# Side-chain changes in a minibinder against a DUF5615 protein

The target is a DUF5615 domain-containing protein from Alphaproteobacteria.

Target sequence: MLRLLLDECLSPTLVARAQARGVDATHVRFLGKAGYQDYNLIDIILAGEYCFVTNNARDFLKLFAEVEWHDGLVIILPQTRLAEQIVLFEAALDFVGGLDHTINRVVEVHSATDIRLSNLPPDELR

Starting binder sequence: NLPFVPASEQRRRIPKTPEGRRLLEEMASLRRQNEAALDRLEATSAGSAGGRAEKARLRAEIARLKRQFFRALQQLLRVLKRQDQ

Predicted starting complex, target first:
Amino acid sequence: MLRLLLDECLSPTLVARAQARGVDATHVRFLGKAGYQDYNLIDIILAGEYCFVTNNARDFLKLFAEVEWHDGLVIILPQTRLAEQIVLFEAALDFVGGLDHTINRVVEVHSATDIRLSNLPPDELR
Amino acid sequence: NLPFVPASEQRRRIPKTPEGRRLLEEMASLRRQNEAALDRLEATSAGSAGGRAEKARLRAEIARLKRQFFRALQQLLRVLKRQDQ
């Protein structure tokens, strides 16, 4: 079952959009974890079995590269106003909803029509 | 729950006991079994009841493998902590 955790830099209003699609979703603010350092947040992400959604590609790609088993990382690359962020997030939900699983995968949202899937860790590094 | 330890840090800390080496081998085996189950999951069509049933079995297997992996990891971290004392 897909469970989303949204990073502090994303609007908490996106939670309602995911919930309307039947996706179990929350935001770091609602867990009382806003302001946590990235490496401290990873324990919560893993223990909660969350697919993590962020717009901070650099920090979280680096952190998830050190994780041997995770439930997915979704990166919304464009830094946009809320209206555009909603469009990108809903495109990400549609893409992820079509996947059989998100385990050890990264979904990079470059635009509403350019979403890329990869493995992290890469398969050859297992 | 034990704190997260990056995979690169785990690889740098070599188990010195048979228990630690066994746990490391068990984790590698569980990772391989997971990858095989994930590949099978994607190769199985949801277009028939038989395919949907097989996907459900694979999802349950993946969940069991994940629990076993994290249990082994917790045990390995305890072994490594004792080595440092």

Every structure and effect here comes from a computational model's view of the interface, not from measurement.

## Trial 1: E42D

The starting design is the first template. Its E42, in helix 2, rests against target H101 and forms a salt bridge with target R105. Shortening it to aspartate is predicted to strengthen binding greatly.

D42 keeps the salt bridge and hydrogen bonds to H101, although it lies near the like charge of target D100. The shorter side chain probably places its carboxylate better between H101 and R105. This variant becomes the template.

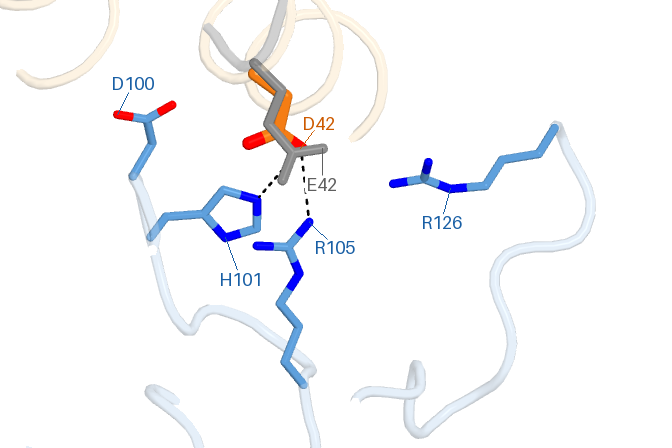
E42D with target D100, H101, R105 and R126; close-ups show the old side chain in gray, the new one in orange and target residues in blue. Dashes in these pictures mark polar contacts in a single prediction; the description keeps to bonds found in a majority of the models.

## Trial 2: L41Y

Binder L41, next door in helix 2, lies against target loop residues D100 and H101. With tyrosine there, the design is a far poorer predicted binder.

The model finds no reliable placement for the variant, so there are no new contacts to interpret. The large, rigid ring may not fit the space that leucine occupies.

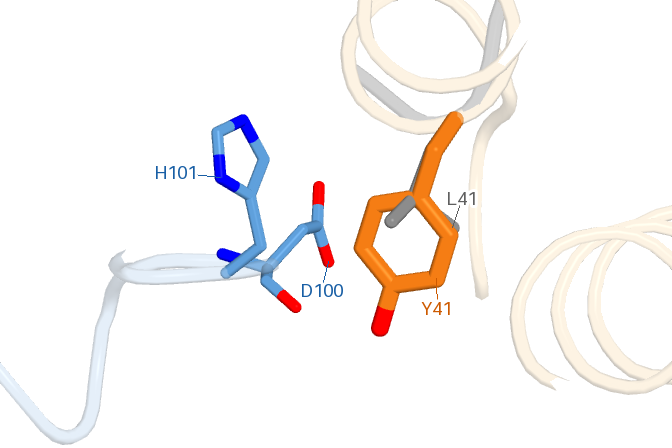
L41Y overlaid on the template's pose, with target D100 and H101.

## Trial 3: L41S

The same leucine, in contact with target D100 and H101, now becomes a small, polar serine. This is predicted to weaken binding sharply, and the binding mode becomes uncertain.

Serine probably leaves much of leucine's contact surface uncovered. Together with tyrosine, it suggests that the site needs bulk of a particular shape.

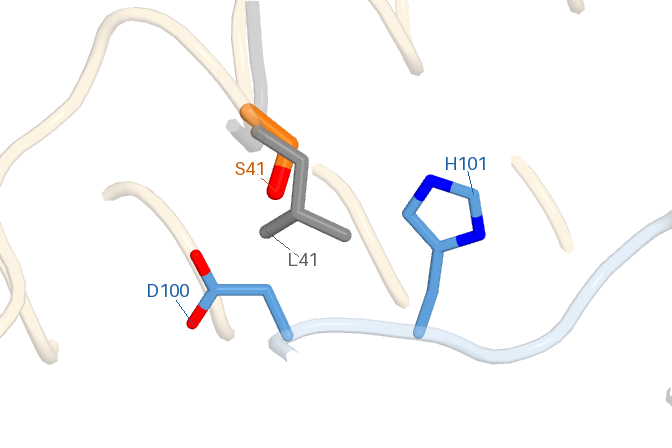
L41S placed on the template's pose beside target D100 and H101.

## Trial 4: A7E + L30K

In binder helix 1, A7 hydrogen bonds through its backbone to target E66 and sits against E66 and E68. Binder L30, in helix 2, only grazes target W69. Making both charged gives a much poorer predicted binder with no dependable pose.

A glutamate beside the acidic E66 and E68 could be repelled, but its effect cannot be separated from that of L30K.

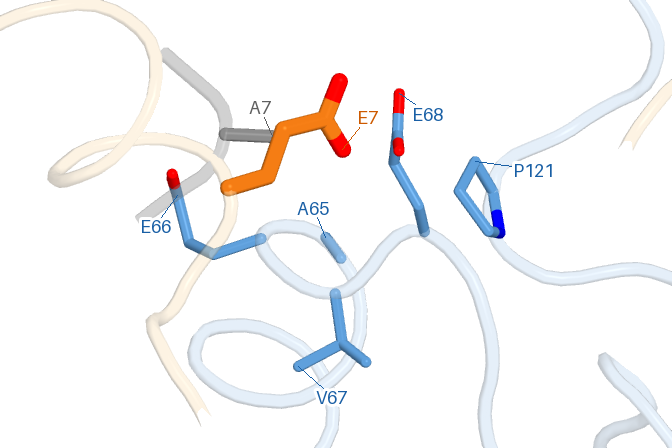
A7E with target A65, E66, V67, E68 and P121.

## Trial 5: R59A

From binder helix 3, R59 forms a salt bridge with target D100 and hydrogen bonds to its backbone. Trimming it to alanine is predicted to weaken binding severely.

The model cannot settle on a complex. A methyl group offers neither charge nor a hydrogen-bond donor, so the likely cause is a lost anchor on the D100 loop.

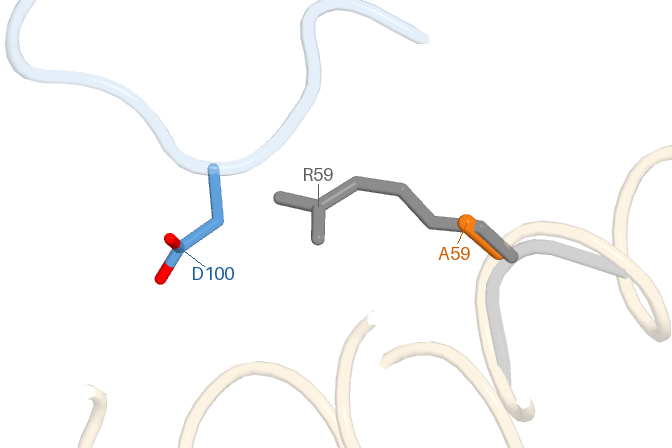
R59A superimposed on the template's pose, with target D100.

## Trial 6: D42L + F69R

Binder D42 pairs with target R105 and hydrogen bonds to H101, while binder F69, in helix 3, leans on target E68 and W69. The combined change is predicted to weaken binding.

The binder also docks differently. L42 now meets target Y36 and I44, with a backbone hydrogen bond to Q37, and R69 forms salt bridges with target E49 and D71. These contacts apparently do not make up for the original arrangement, though neither change can be blamed alone.

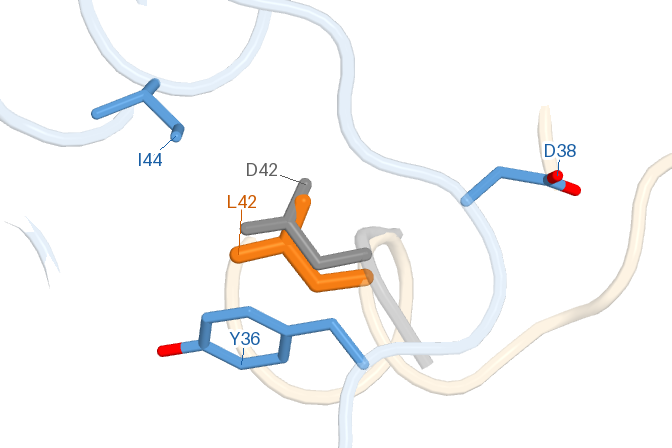
D42L with target Y36, D38 and I44, the template binder overlaid on the new pose.

## Trial 7: R32Y

R32, in binder helix 2, makes only glancing contact with target L125. Tyrosine in its place yields a far poorer predicted binder, whose position on the target is unresolved.

So slight a contact does not explain so large an effect. Losing a positive charge near an acidic surface might contribute, but that is a guess.

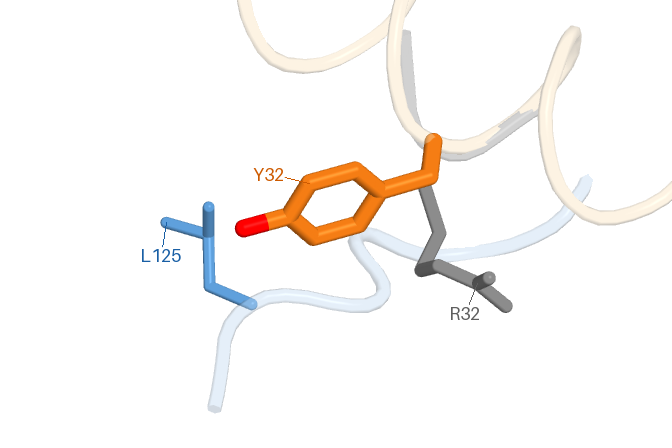
R32Y beside target L125.

## Trial 8: E35K + L41H

Binder E35, in helix 2, touches target D123 and L125, placing its negative charge near that of D123. It becomes lysine, while binder L41, against target D100 and H101, becomes histidine. Predicted binding weakens greatly, and no trustworthy pose emerges.

Lysine should suit D123 electrostatically, and the earlier results at position 41 make histidine the suspect. The trial does not isolate either change, however.

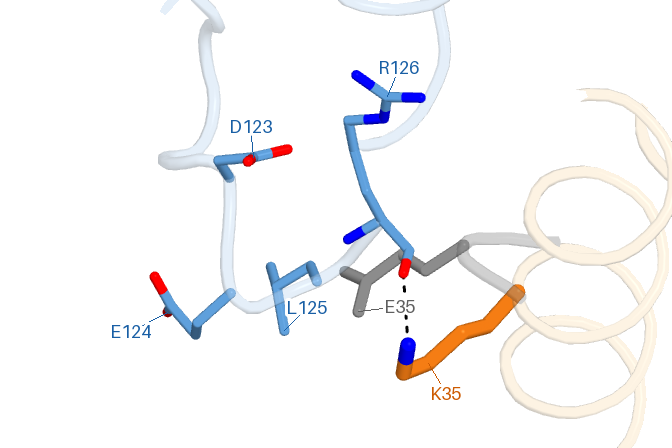
E35K with target D123, E124, L125 and R126.

## Trial 9: L41K

Lysine replaces the binder leucine that covers target D100 and H101, putting a positive charge near the aspartate. The variant is a much poorer predicted binder and has no well-defined placement.

A nearby acid does not guarantee a useful salt bridge. Leucine's compact, nonpolar surface probably matters more here, and partly burying a lysine would cost it favorable contact with water.

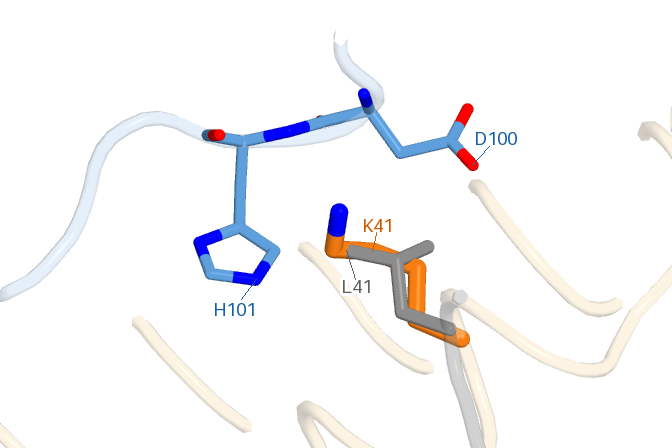
L41K laid over the template's pose, with target D100 and H101.

## Trial 10: D42Q

Binder D42 bonds with target H101 and R105 but sits close to the negative D100. Changing it to neutral glutamine is predicted to weaken binding by a wide margin, leaving the pose in doubt.

An amide can still hydrogen bond, but it cannot form a salt bridge. The attraction to R105 seems to outweigh any repulsion from D100.

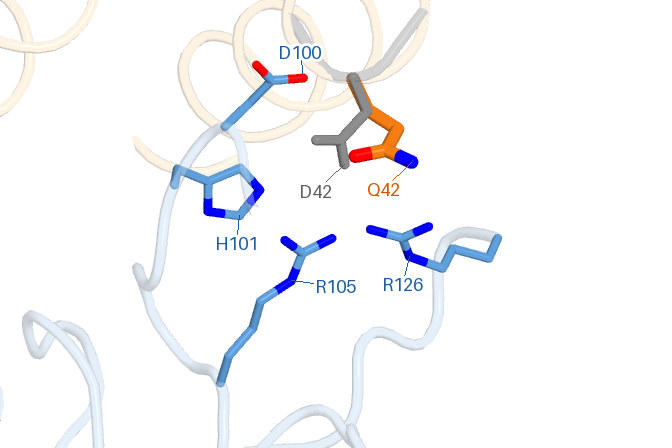
D42Q on the template's pose, with target D100, H101, R105 and R126.

## Trial 11: E35D

This change shortens binder E35, which lies against target D123 and L125, while keeping its charge. The result is a far poorer predicted binder that the model cannot place with confidence.

Aspartate may retain the repulsion from D123 while offering less surface to L125. It is also less favorable in a helix than glutamate, which could add to the cost.

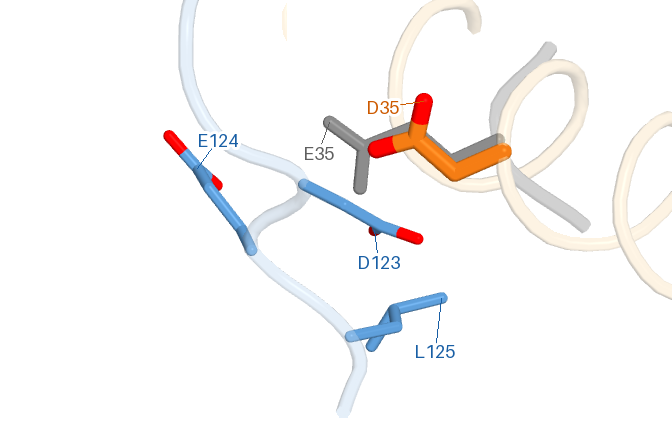
E35D with target D123, E124 and L125.

## Trial 12: R31H

R31, in binder helix 2, lies along target E68 and forms a salt bridge with it. Histidine here is predicted to weaken binding greatly.

No convincing complex results. Being shorter and mostly uncharged at neutral pH, histidine probably cannot maintain the pairing with E68.

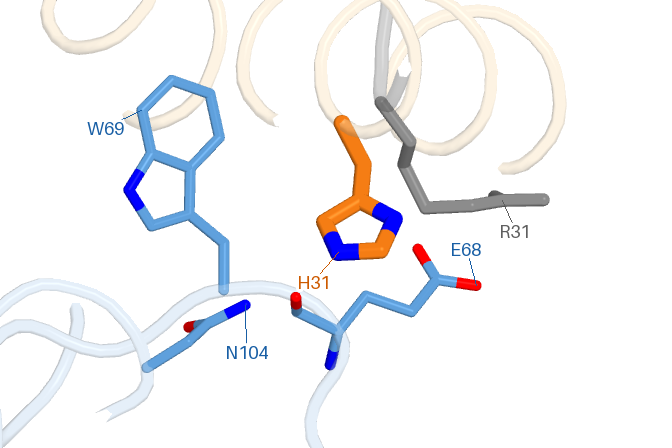
R31H with target E68, W69 and N104.

## Trial 13: F69K

The ring of binder F69 presses against target E68 and W69. Exchanging it for lysine produces a much poorer predicted binder with an uncertain binding mode.

Any attraction to E68 apparently fails to replace the aromatic contact with the tryptophan. This agrees with trial 6, although arginine was not tested alone there.

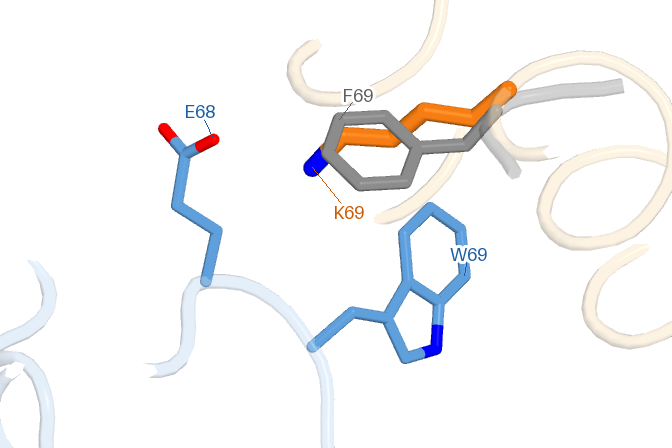
F69K overlaid on the template's pose, with target E68 and W69.

## Trial 14: E35L

Binder E35, touching target L125 and the like-charged D123, now becomes leucine. This change is predicted to strengthen binding.

L35 rests on L125, and binder D39 is no longer close to D123 either. The gain likely comes from trading charge repulsion for a nonpolar contact, using a residue that favors helices; aspartate offered none of this. The template now carries E42D + E35L.

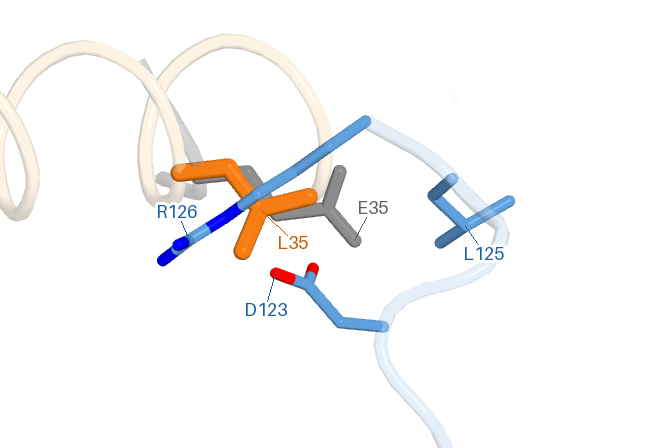
E35L with target D123, L125 and R126.

## Trial 15: D42E

In the new template, D42 forms a salt bridge with target R105 and remains near target D100. Restoring the starting glutamate gives a poorer predicted binder.

E42 keeps the salt bridge and lies against target H101. As in trial 1, both acids reach R105, so the preference for aspartate is probably geometric. The template keeps D42.

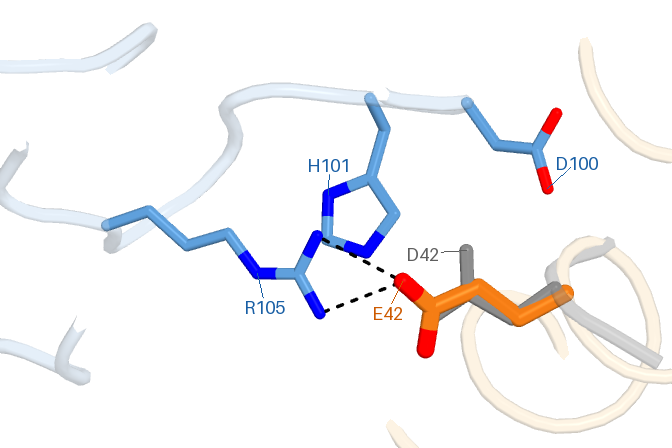
D42E with target D100, H101 and R105.

## Trial 16: L38A

Binder L38, in helix 2, nestles against target H101 and I103. Cutting it back to alanine is predicted to weaken binding substantially, and the model loses any clear pose.

Alanine is good for helices, so the likelier problem is a gap left in the nonpolar packing against the target.

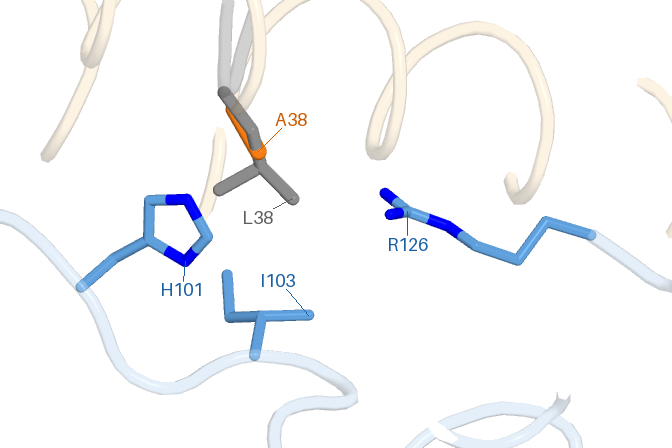
L38A with target H101, I103 and R126.

## Trial 17: M27K + D42E

M27, in binder helix 2, just brushes target E68, while binder D42 pairs with target R105. With lysine at 27 and glutamate at 42, the design is a better predicted binder.

K27 forms a salt bridge with E68, and binder R31 trades its own salt bridge for a hydrogen bond to the E68 backbone. E42 holds R105 and touches target H101, still near target D100.

D42E alone weakened predicted binding on this same template, so the credit points to M27K, probably because the binder now engages both the side chain and the backbone of E68. Both changes enter the template.

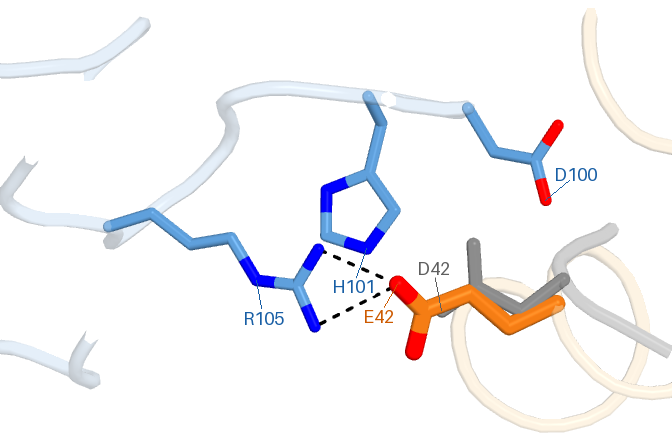
The D42E change beside target D100, H101 and R105.

## Trial 18: L41E

Glutamate takes the place of binder L41, which still contacts target D100 and H101. Predicted binding is far weaker, with no reliable docking.

Repulsion from D100 is plausible. But tyrosine, serine and lysine also fare badly here, so the common cause is more likely the loss of leucine's nonpolar fit.

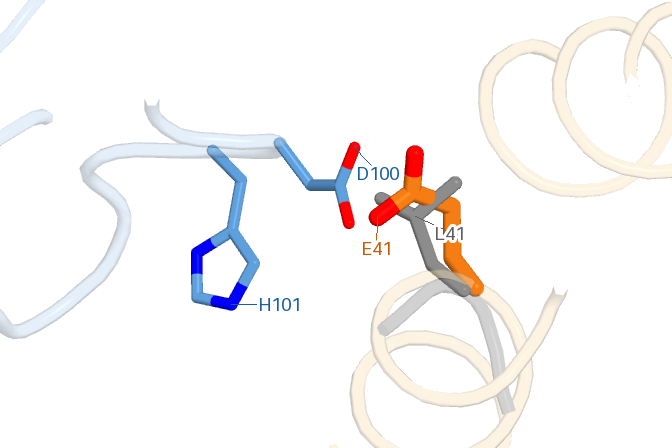
L41E set on the template's pose, with target D100 and H101.

## Trial 19: L38A

Binder L38, against target H101 and I103, again becomes alanine, this time in the template with K27 and E42. The variant is a far poorer predicted binder.

Here there is a pose to inspect: A38 still touches H101 but no longer reaches I103. Although binder R31 gains packing against target E68, binder F4 loses its contacts with target I42 and D43, and binder A7 loses its hydrogen bond to the target E66 backbone. L38 may therefore help seat the whole binder. The change is not kept.

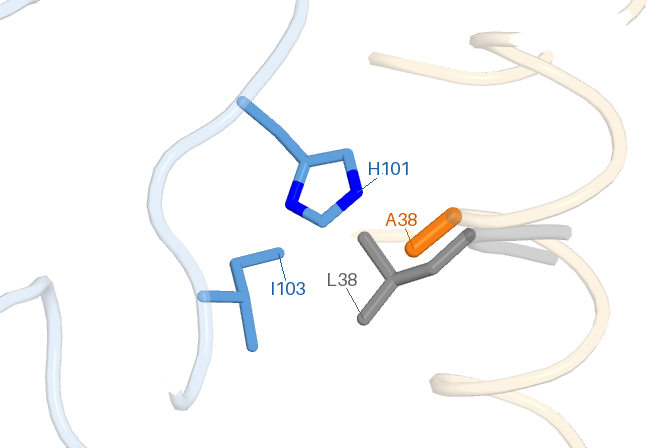
L38A with target H101 and I103.

## The best design and what the target wants

The best predicted binder is the variant from trial 17, far ahead of the starting design. It differs from the start by M27K + E35L, since position 42 has returned to glutamate.

Final binder sequence: NLPFVPASEQRRRIPKTPEGRRLLEEKASLRRQNLAALDRLEATSAGSAGGRAEKARLRAEIARLKRQFFRALQQLLRVLKRQDQ

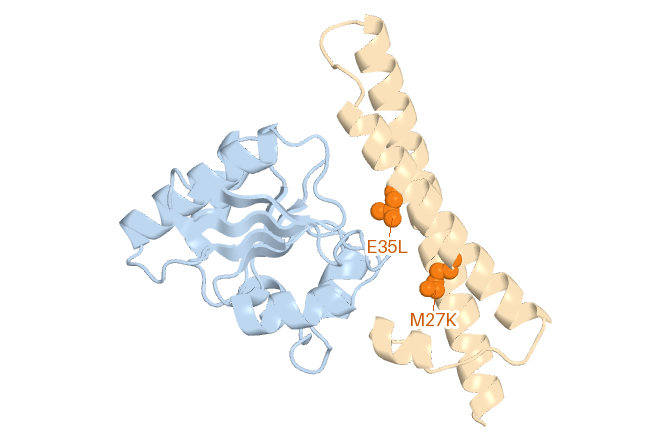
The whole final complex, with the target in pale blue, the binder in pale orange and side chains that differ from the start as orange spheres.

The predictions favor a well-fitted nonpolar center: binder L38 against target H101 and I103, binder L41 against target D100 and H101, and the aromatic binder F69 against target E68 and W69. Leucine is also preferred at binder position 35, facing the target's C-terminal tail, where it touches R126 in the final model.

Around that center, they favor complementary charges: binder R59 for target D100, and binder K27 and R31 for target E68. Binder position 42 needs an acid for target R105. Aspartate leads glutamate in the direct comparisons, but it is untested alongside K27.

Other modelled contacts are not probed individually. Binder F4, P6, A7 and S8 gather at target E66, binder N34 and F70 touch target W69, binder K55 pairs with target D100, and binder K66 pairs with target E49 and D71.

The predictions argue against shrinking binder L38, making L41 polar, charged or aromatic, putting lysine at 69 or an acid at 35, and removing the charge at 31, 42 or 59. They also favor keeping binder R32 over tyrosine, even though its contacts do not show why.